The target is a chemotaxis signal transduction protein from Leptospira.

Target sequence: MDQEKYALSLAERTKAEAENEIGDLEQFLTFTIDKEYFGLPLLHVHEILKPVMITRIPNVEEYILGVINLRGEIIPIVDLKKRFHQIDSEIFPISRIIVIMLNEKRCGILVDEVKQVVKIQKAMISSTVDDLSLNYSKMVESVSRFEGNLILNLDFSQIVEFISVNK

Starting minibinder sequence: SLYARAEEYAKYMDSDDARLFRIYFRLFLDNREAAGLPGDDPDSPDAQEFFAKAMAELGKETREKFARSQ

Backbone model:
């Protein structure tokens, strides 16, 4: 094999591998609730906030903690721990509010800790949540693994149903 | 402060790049806090490295990287 043909073949493989890796990846923001790992598509994340005073509102679902004022916009805050486990949340120094946006609506999700952005090959994302001891049936759309952790990817459309409620 | 430096960088980015930048900036801050690093010094070595990477990407690579991150 002459050196020019070999070098061209190697360059073509390296380029194809880079393009496949980038083009086949989905990015997720990962976070924890009760030491369990969850994911949200980074595409839907608007920003991440340290906790601020949450204003309680009456006559809403138990998992709606209240609202915050984010630069003039009133954002409802969802407590996923209450939604999943019906347990009162506690706000820690490392707790965060993840502001998500879909269809021009925003809501905040209170989580125990935000971890990192991960890039996961689409082939490694399972659309079936069989064999998991989970009680999240309509809230989790898929699962994936990253560095030995099982990540429960949330169904964003199910979360957004909260922001369809009139304020 | 780190926040002031970050906002100055974000002014040079389009809205989608600024969004991603602020997400990564929050993660950067959280990692510092977890490591026990003090403070708000934008001239610390790790802060300089973070901002230098962001600045090197300003304007020319942002749309392509942004498109791939969606």
């Amino acid at each position: 094999m002459d050196q020019e043909k070999y070098a061209l073949s190697l360059a073509e493989r390296t380029k194809a591998e880079a393009e496949n890796e980038i083009g086949d990846l989905e990015q997720f923001l990962t976070f924890t609730i009760d030491k369990e790992y969850f994911g949200l598509p980074l595409l839907h994340v608007h920003e991440i906030l340290k906790p601020v005073m949450i204003t309680r509102i009456p006559n809403v679902e138990e998992y709606i903690l209240g609202v915050i004022n984010l630069r003039g916009e009133i954002i409802p805050i969802v407590d996923l721990k209450k939604r999943f486990h019906q347990i009162d949340s506690e706000i820690f120094p490392i707790s965060r509010i993840i502001v998500i946006m879909l269809n021009e609506k925003r809501c905040g999700i209170l989580v125990d800790e935000v971890k990192q952005v991960v890039k996961i090959q689409k082939a490694m994302i399972s659309s079936t949540v069989d064999d998991l001891s989970l009680n999240y049936s309509k809230m989790v759309e898929s699962v994936s693994r990253f560095e030995g952790n099982l990540i429960l990817n949330l169904d964003f459309s199910q979360i957004v149903e909260f922001i369809s409620v009139n304020k | 402060s780190l926040y002031a430096r970050a906002e100055e960088y974000a002014k040079y980015m389009d809205s989608d790049d600024a969004r991603l930048f602020r997400i990564y900036f929050r993660l950067f801050l959280d990692n510092r806090e977890a490591a026990g690093l003090p403070g708000d010094d934008p001239d610390s070595p790790d802060a300089q490295e973070f901002f230098a990477k962001a600045m090197a990407e300003l304007g020319k690579e942002t749309r392509e990287k942004f498109a791939r991150s969606q």

All structures and outcomes here are computed predictions, and none has been tested experimentally.

## Trial 1: L20E and R26M

Introducing L20E and R26M into the binder decreases its predicted affinity for the target. Both sit on helix 2, where L20 rests against target L42, and R26 lies on target I48 and K50, near the like charges of K50 and R96. The variant cannot be placed reliably, and the two edits cannot be judged separately. The starting design remains the parent sequence, the best so far and the basis for the next trial.

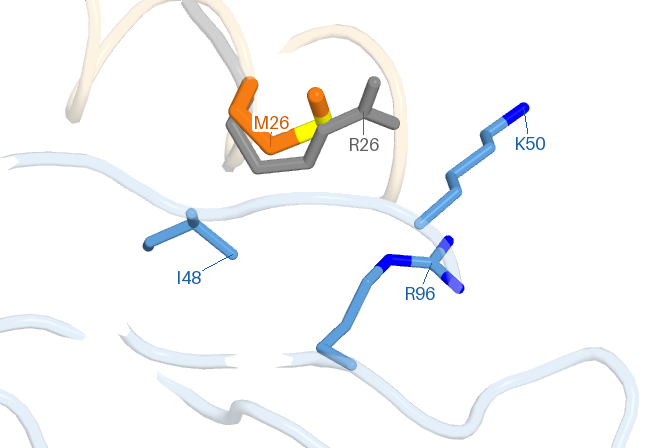
R26M beside target I48, K50 and R96, with the old side chain gray, the new one orange and the target's residues blue. Dashes in these pictures mark polar contacts in a single prediction; a bond that most other predictions lack is treated as absent in the text.

## Trial 2: R19K

With R19K present, the binder's hold on the target is predicted to loosen sharply. R19, on helix 2, hydrogen-bonds to the backbone of target L42 and V45 and leans on H46. Lysine keeps the charge but yields no dependable binding geometry, which suggests that arginine's branched array of hydrogen-bond donors is what counts. R19 stays.

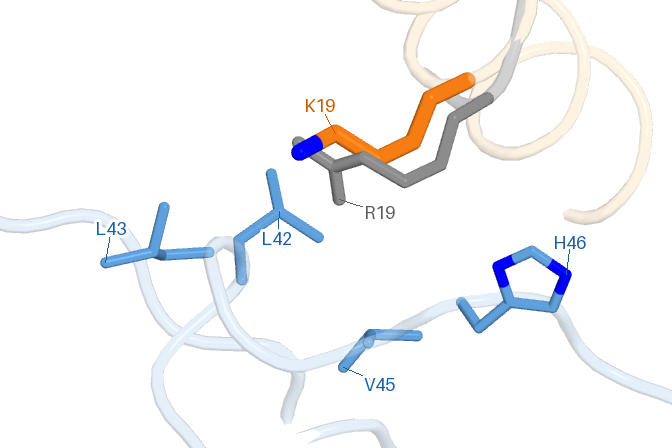
R19K laid onto the earlier design's pose, with target L42, L43, V45 and H46.

## Trial 3: L20K and R26F

The pairing of L20K with R26F seems to help predicted binding. Binder K20 still meets target L42, while F26 covers target I48, L49, K50 and R96. The ring plausibly gains nonpolar contact while relieving the repulsion arginine faced, though neither edit is tested alone.

The binder shifts, so that its R19 reaches target L43, its Y24 hydrogen-bonds to target Q27, and its E57 forms a salt bridge with target K119. Binder E33 loses its bridge to target R96. Both edits enter the parent sequence.

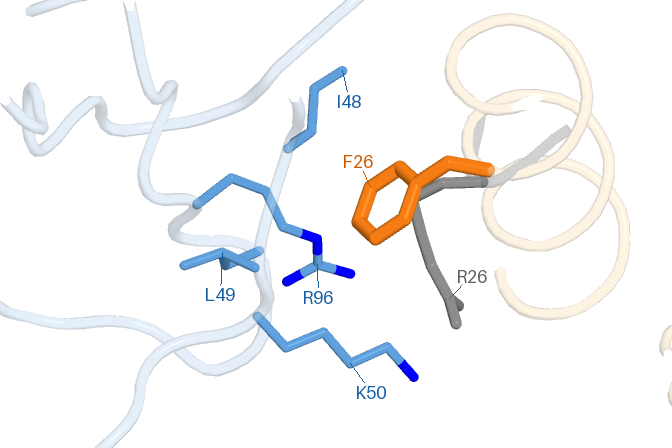
R26F with target I48, L49, K50 and R96, the old binder laid onto the new pose.

## Trial 4: L27I and Q70M

The binder is altered by L27I and Q70M, and its modelled grip stays about as it was. On helix 2, L27 contacts target I48 and Q116; isoleucine keeps both and adds V114 in a shifted pose, so a similar aliphatic side chain appears to serve. Position 70, at the binder's tail, makes no lasting contact either way. Neither edit is kept.

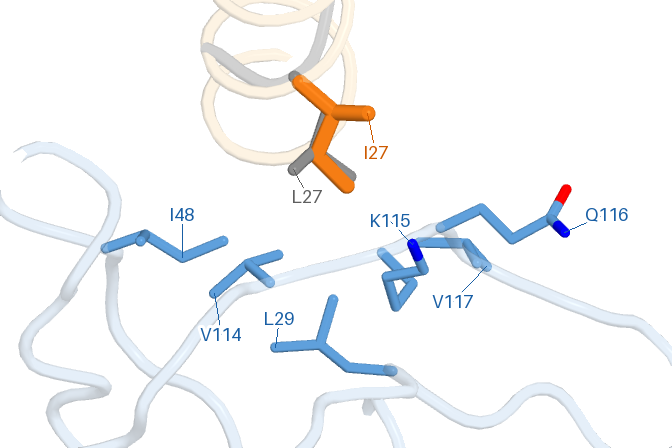
L27I with target I48, V114 and Q116, the old binder laid onto the new pose.

## Trial 5: F26L and R63Y

Introducing F26L and R63Y greatly decreases the binder's predicted affinity. The variant has no trustworthy placement on the target. Binder R63, on helix 4, had no stable contact, whereas F26 spanned target I48, L49, K50 and R96. Loss of that broad ring is the likelier cause, although R63Y could contribute. Both edits are dropped.

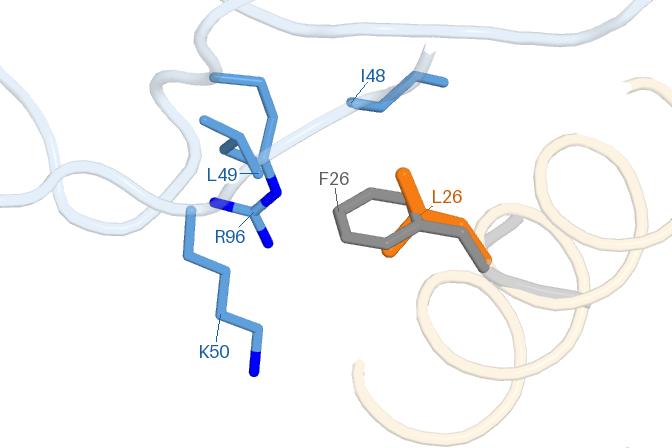
F26L laid onto the earlier design's pose, with target I48, L49, K50 and R96.

## Trial 6: K20R and M55F

With K20R and M55F in place, the binder's hold is expected to stay much the same. The pose moves, but arginine lies against target L42 as lysine did, consistent with both offering a long aliphatic stem. Binder position 55, on helix 3, engages the target in neither form. The parent sequence is unchanged.

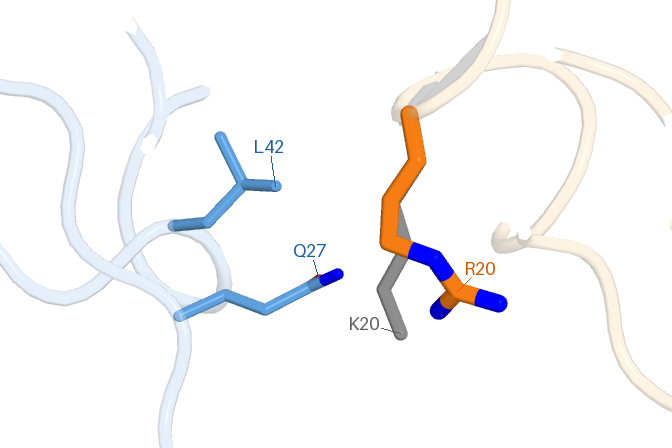
K20R beside target Q27 and L42.

## Trial 7: D43E

D43E seems to matter little for predicted binding. The edit lengthens an acidic side chain in a binder loop without changing its charge, and neither version settles against the target. It is not carried forward.

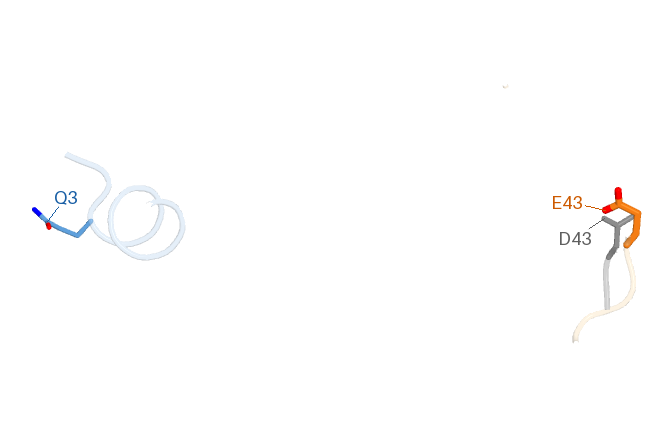
D43E shown with target Q3.

## Trial 8: A56N and E57D

A56N and E57D alter the binder's helix 3, leaving its computed grip roughly as it was. The shorter aspartate keeps the salt bridge to target K119 and also rests against that residue as the pose adjusts, so either acid seems able to reach. Binder position 56 has no persistent partner before or after. Neither edit is retained.

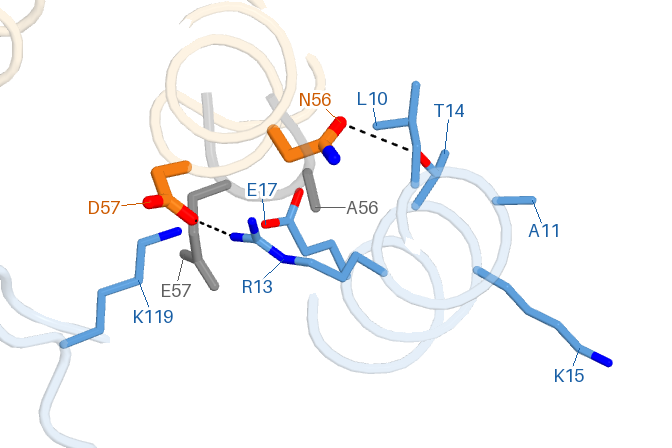
E57D and A56N, with target residues including T14 and K119.

## Trial 9: I23L

Introducing I23L decreases the binder's predicted affinity. I23, on helix 2, sits against target L42 and V45. Leucine keeps these and adds target E47 and I48, so the contacts alone do not explain the decline. The pose does shift, and isoleucine's branching close to the backbone may seat the helix better. I23 stays.

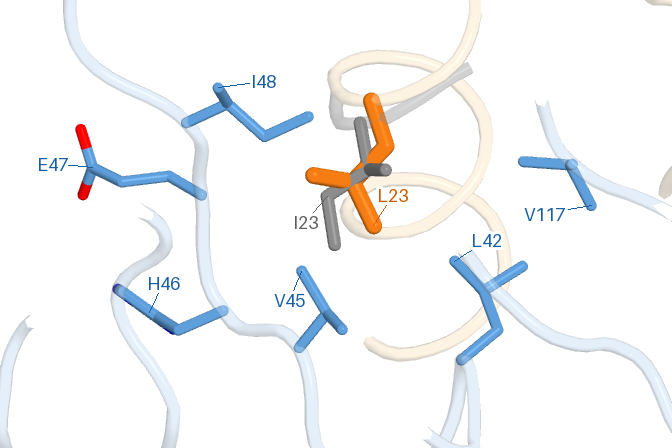
I23L among target L42, V45, E47 and I48.

## Trial 10: E8R and R19Q

With E8R and R19Q present, the binder's hold is predicted to loosen greatly. Position 8, on helix 1, stays out of the interface. Glutamine at 19 retains the backbone hydrogen bond to target V45 and the contact with H46, but loses the bond to L42 and the contact with L43.

Binder D16 and K20 now touch target L43, and K20 hydrogen-bonds to target Q27, yet binder F26 comes away from target L49, K50 and R96. Taken with R19K, this points to the missing arginine as the probable cause. Both edits are dropped.

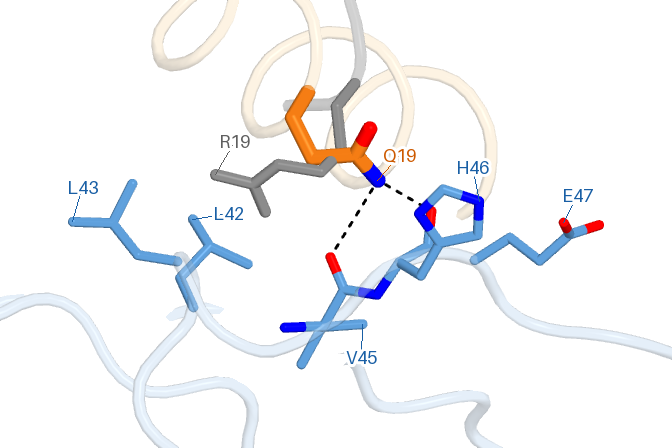
R19Q with target L42, L43, V45 and H46.

## Trial 11: F26E and A56N

Together, F26E and A56N seem to hurt predicted binding. An acid might look well suited to target K50 and R96, but in the shifted pose glutamate pairs with neither and only grazes target I48. Binder N56 again has no regular partner, so the cost probably lies in losing the ring's packing. The parent sequence stands.

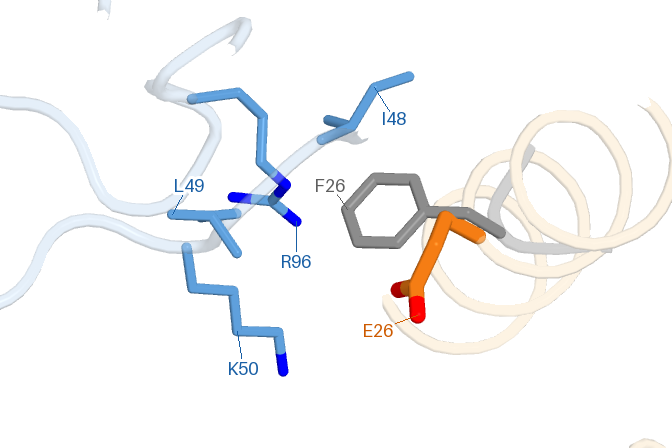
F26E beside target I48, L49, K50 and R96.

## Trial 12: F26Q and K53E

The binder is altered by F26Q and K53E, and its modelled grip loosens. Of the ring's partners, glutamine keeps only target I48, while position 53 on helix 3 makes no stable contact in either form. As the binder moves, its L27 gains target L29 and V114 and its E33 bridges to target R96 again, apparently too little to replace the aromatic surface. Neither edit is kept.

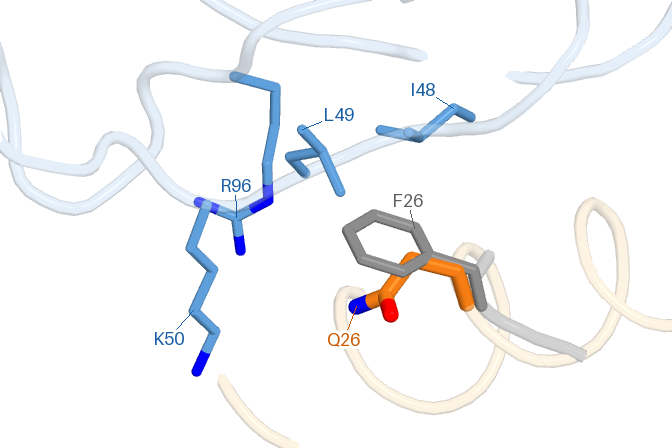
F26Q beside target I48, L49, K50 and R96.

## Trial 13: L27Y

Introducing L27Y sharply decreases the binder's predicted affinity. Leucine fits against target I48 and Q116, but with tyrosine no reliable complex emerges. Since isoleucine is tolerated here, a reasonable inference is that the site lacks room for a large ring with a polar tip. L27 stays.

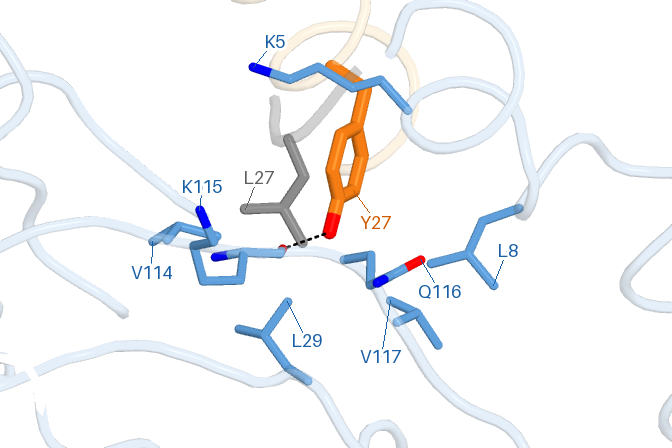
L27Y with target L29, V114, K115, Q116 and V117.

## Trial 14: N31Q and G59S

With N31Q and G59S in place, the binder's hold is predicted to tighten. N31, on helix 2, had no regular partner, and the longer glutamine just brushes target K115. Loop position 59 stays out of the interface, while binder Y24 gains contact with target L42. These small changes neither explain the gain fully nor show which edit is responsible. Both join the parent sequence.

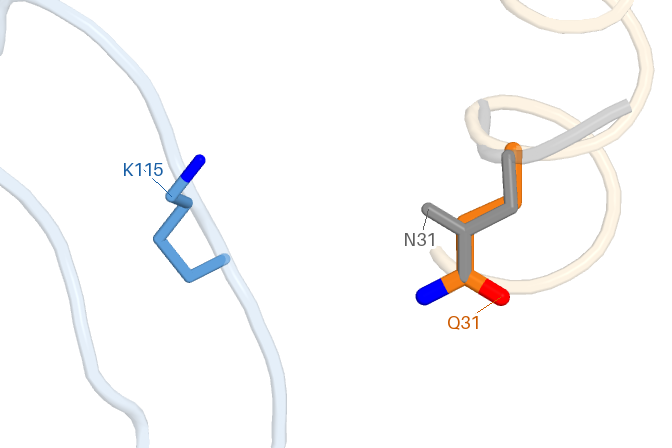
N31Q beside target K115.

## Trial 15: A10E

A10E seems to help predicted binding. Neither alanine nor glutamate at this helix 1 position makes a lasting contact with the target, so the interface offers no direct explanation. An effect on the binder's own fold or overall charge is possible. The edit is carried forward.

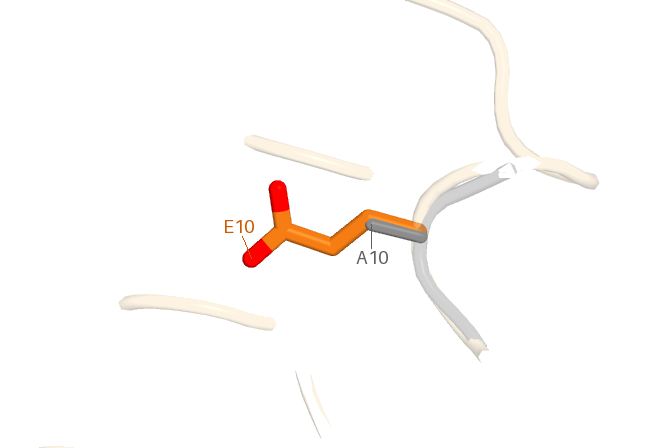
A10E, the old binder laid onto the new pose, with no target residue near enough to draw.

## Trial 16: Y24M and D30Y

Y24M and D30Y alter helix 2, and the binder's computed grip loosens greatly. Methionine gives up Y24's hydrogen bond to target Q27 and its packing against L42 and V117. At position 30, the salt bridge to target R96 gives way to backbone hydrogen bonds with target I94 and V114, and to packing against these and R96.

In the shifted pose, binder Q31 bonds to the backbone of target K115, but binder F26 leaves target L49 and binder E33 leaves target K50. Either edit could be the costly one, and both are dropped.

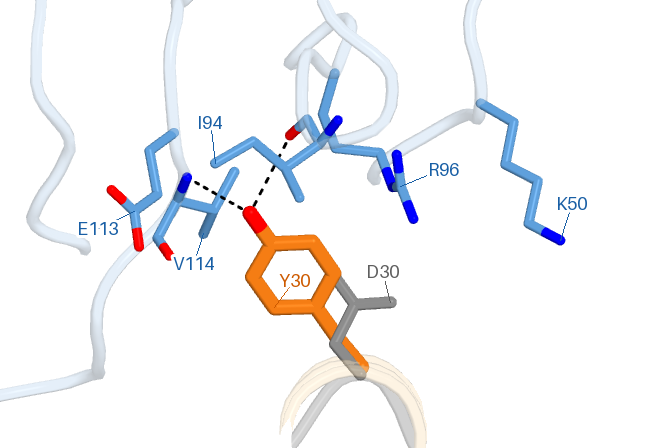
D30Y among target K50, I94, R96 and V114.

## Trial 17: L27V and E33Y

Introducing L27V and E33Y leaves predicted affinity about unchanged. Where leucine pressed on target I48 and Q116, the smaller valine only skims these and L29, V114 and K115. Further along helix 2, tyrosine forfeits E33's salt bridge to target K50 and finds no new partner. Added contacts from binder Y24 and E57 to target Q27, and from E57 to target K119, may compensate. The parent sequence stands.

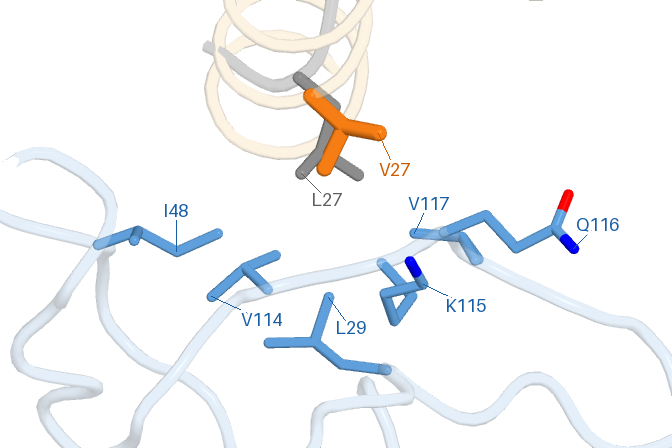
L27V among target L29, I48, V114, K115 and Q116.

## Trial 18: D30K and K53R

With D30K and K53R present, the binder's hold is expected to loosen sharply. Lysine at 30 trades the bridge to target R96 for one to target E113 and a backbone hydrogen bond to V114. The pose shifts, binder L27 loses target I48, and position 53 loses its faint contact with target T14. Reversing the charge beside target R96 is the likelier problem, though it is not isolated. Neither edit is kept.

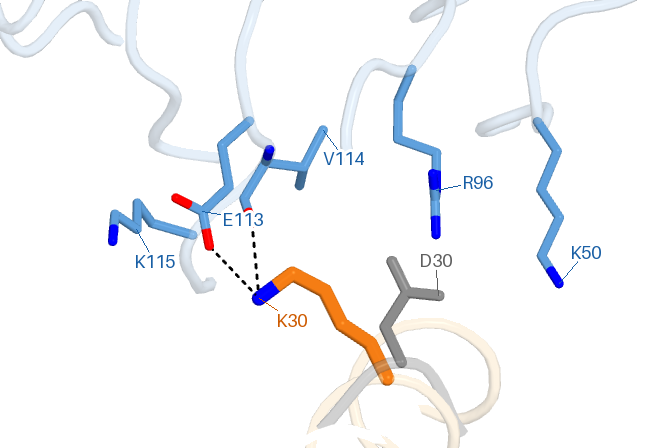
D30K with target R96, E113 and V114.

## What the target wants from a binder

The best design overall is the parent sequence from trial 15, carrying A10E, L20K, R26F, N31Q and G59S. It is predicted to bind far better than the start.

Final sequence: SLYARAEEYEKYMDSDDARKFRIYFFLFLDQREAAGLPGDDPDSPDAQEFFAKAMAELSKETREKFARSQ

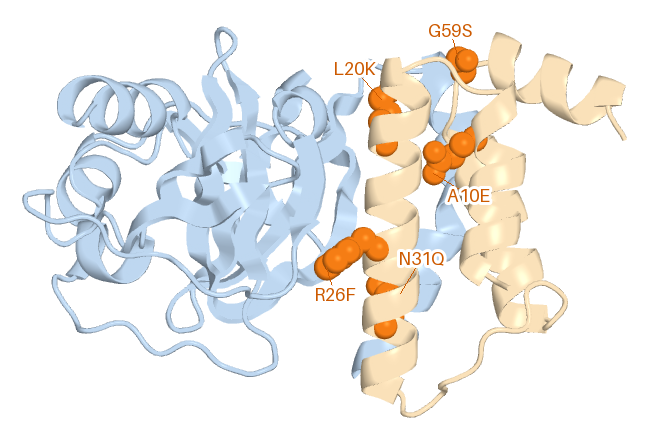
The whole final complex, target pale blue and binder pale orange, with side chains that differ from the start as orange spheres.

The predictions favor an interface carried by binder helix 2. At position 19 they favor arginine, bonded to the backbone of target L42 and V45, and at 23 isoleucine, packed against the same residues. Even lysine at 19 or leucine at 23 is best avoided. Position 27 suits a modest aliphatic side chain against target I48 and Q116, and does poorly with tyrosine.

The other interface preferences rest on paired edits and are less certain. Phenylalanine is favored at 26, lying on target I48, L49 and R96 in the final complex; variants with charged, polar or aliphatic residues there fare worse. The predictions also favor tyrosine at 24, which both hydrogen-bonds to target Q27 and packs against L42 and V117, and aspartate over lysine or tyrosine at 30, opposite target R96.

There is more freedom elsewhere on the binder. Position 57 pairs with target K119 using either acid, position 20 accepts lysine or arginine, and the bridge from E33 to target K50 appears dispensable. Binder E10, and Q31 together with S59, are worth keeping despite little or no direct contact. Extra contacts alone are a poor guide, since several variants gain them while shifting the pose and are predicted to bind less well.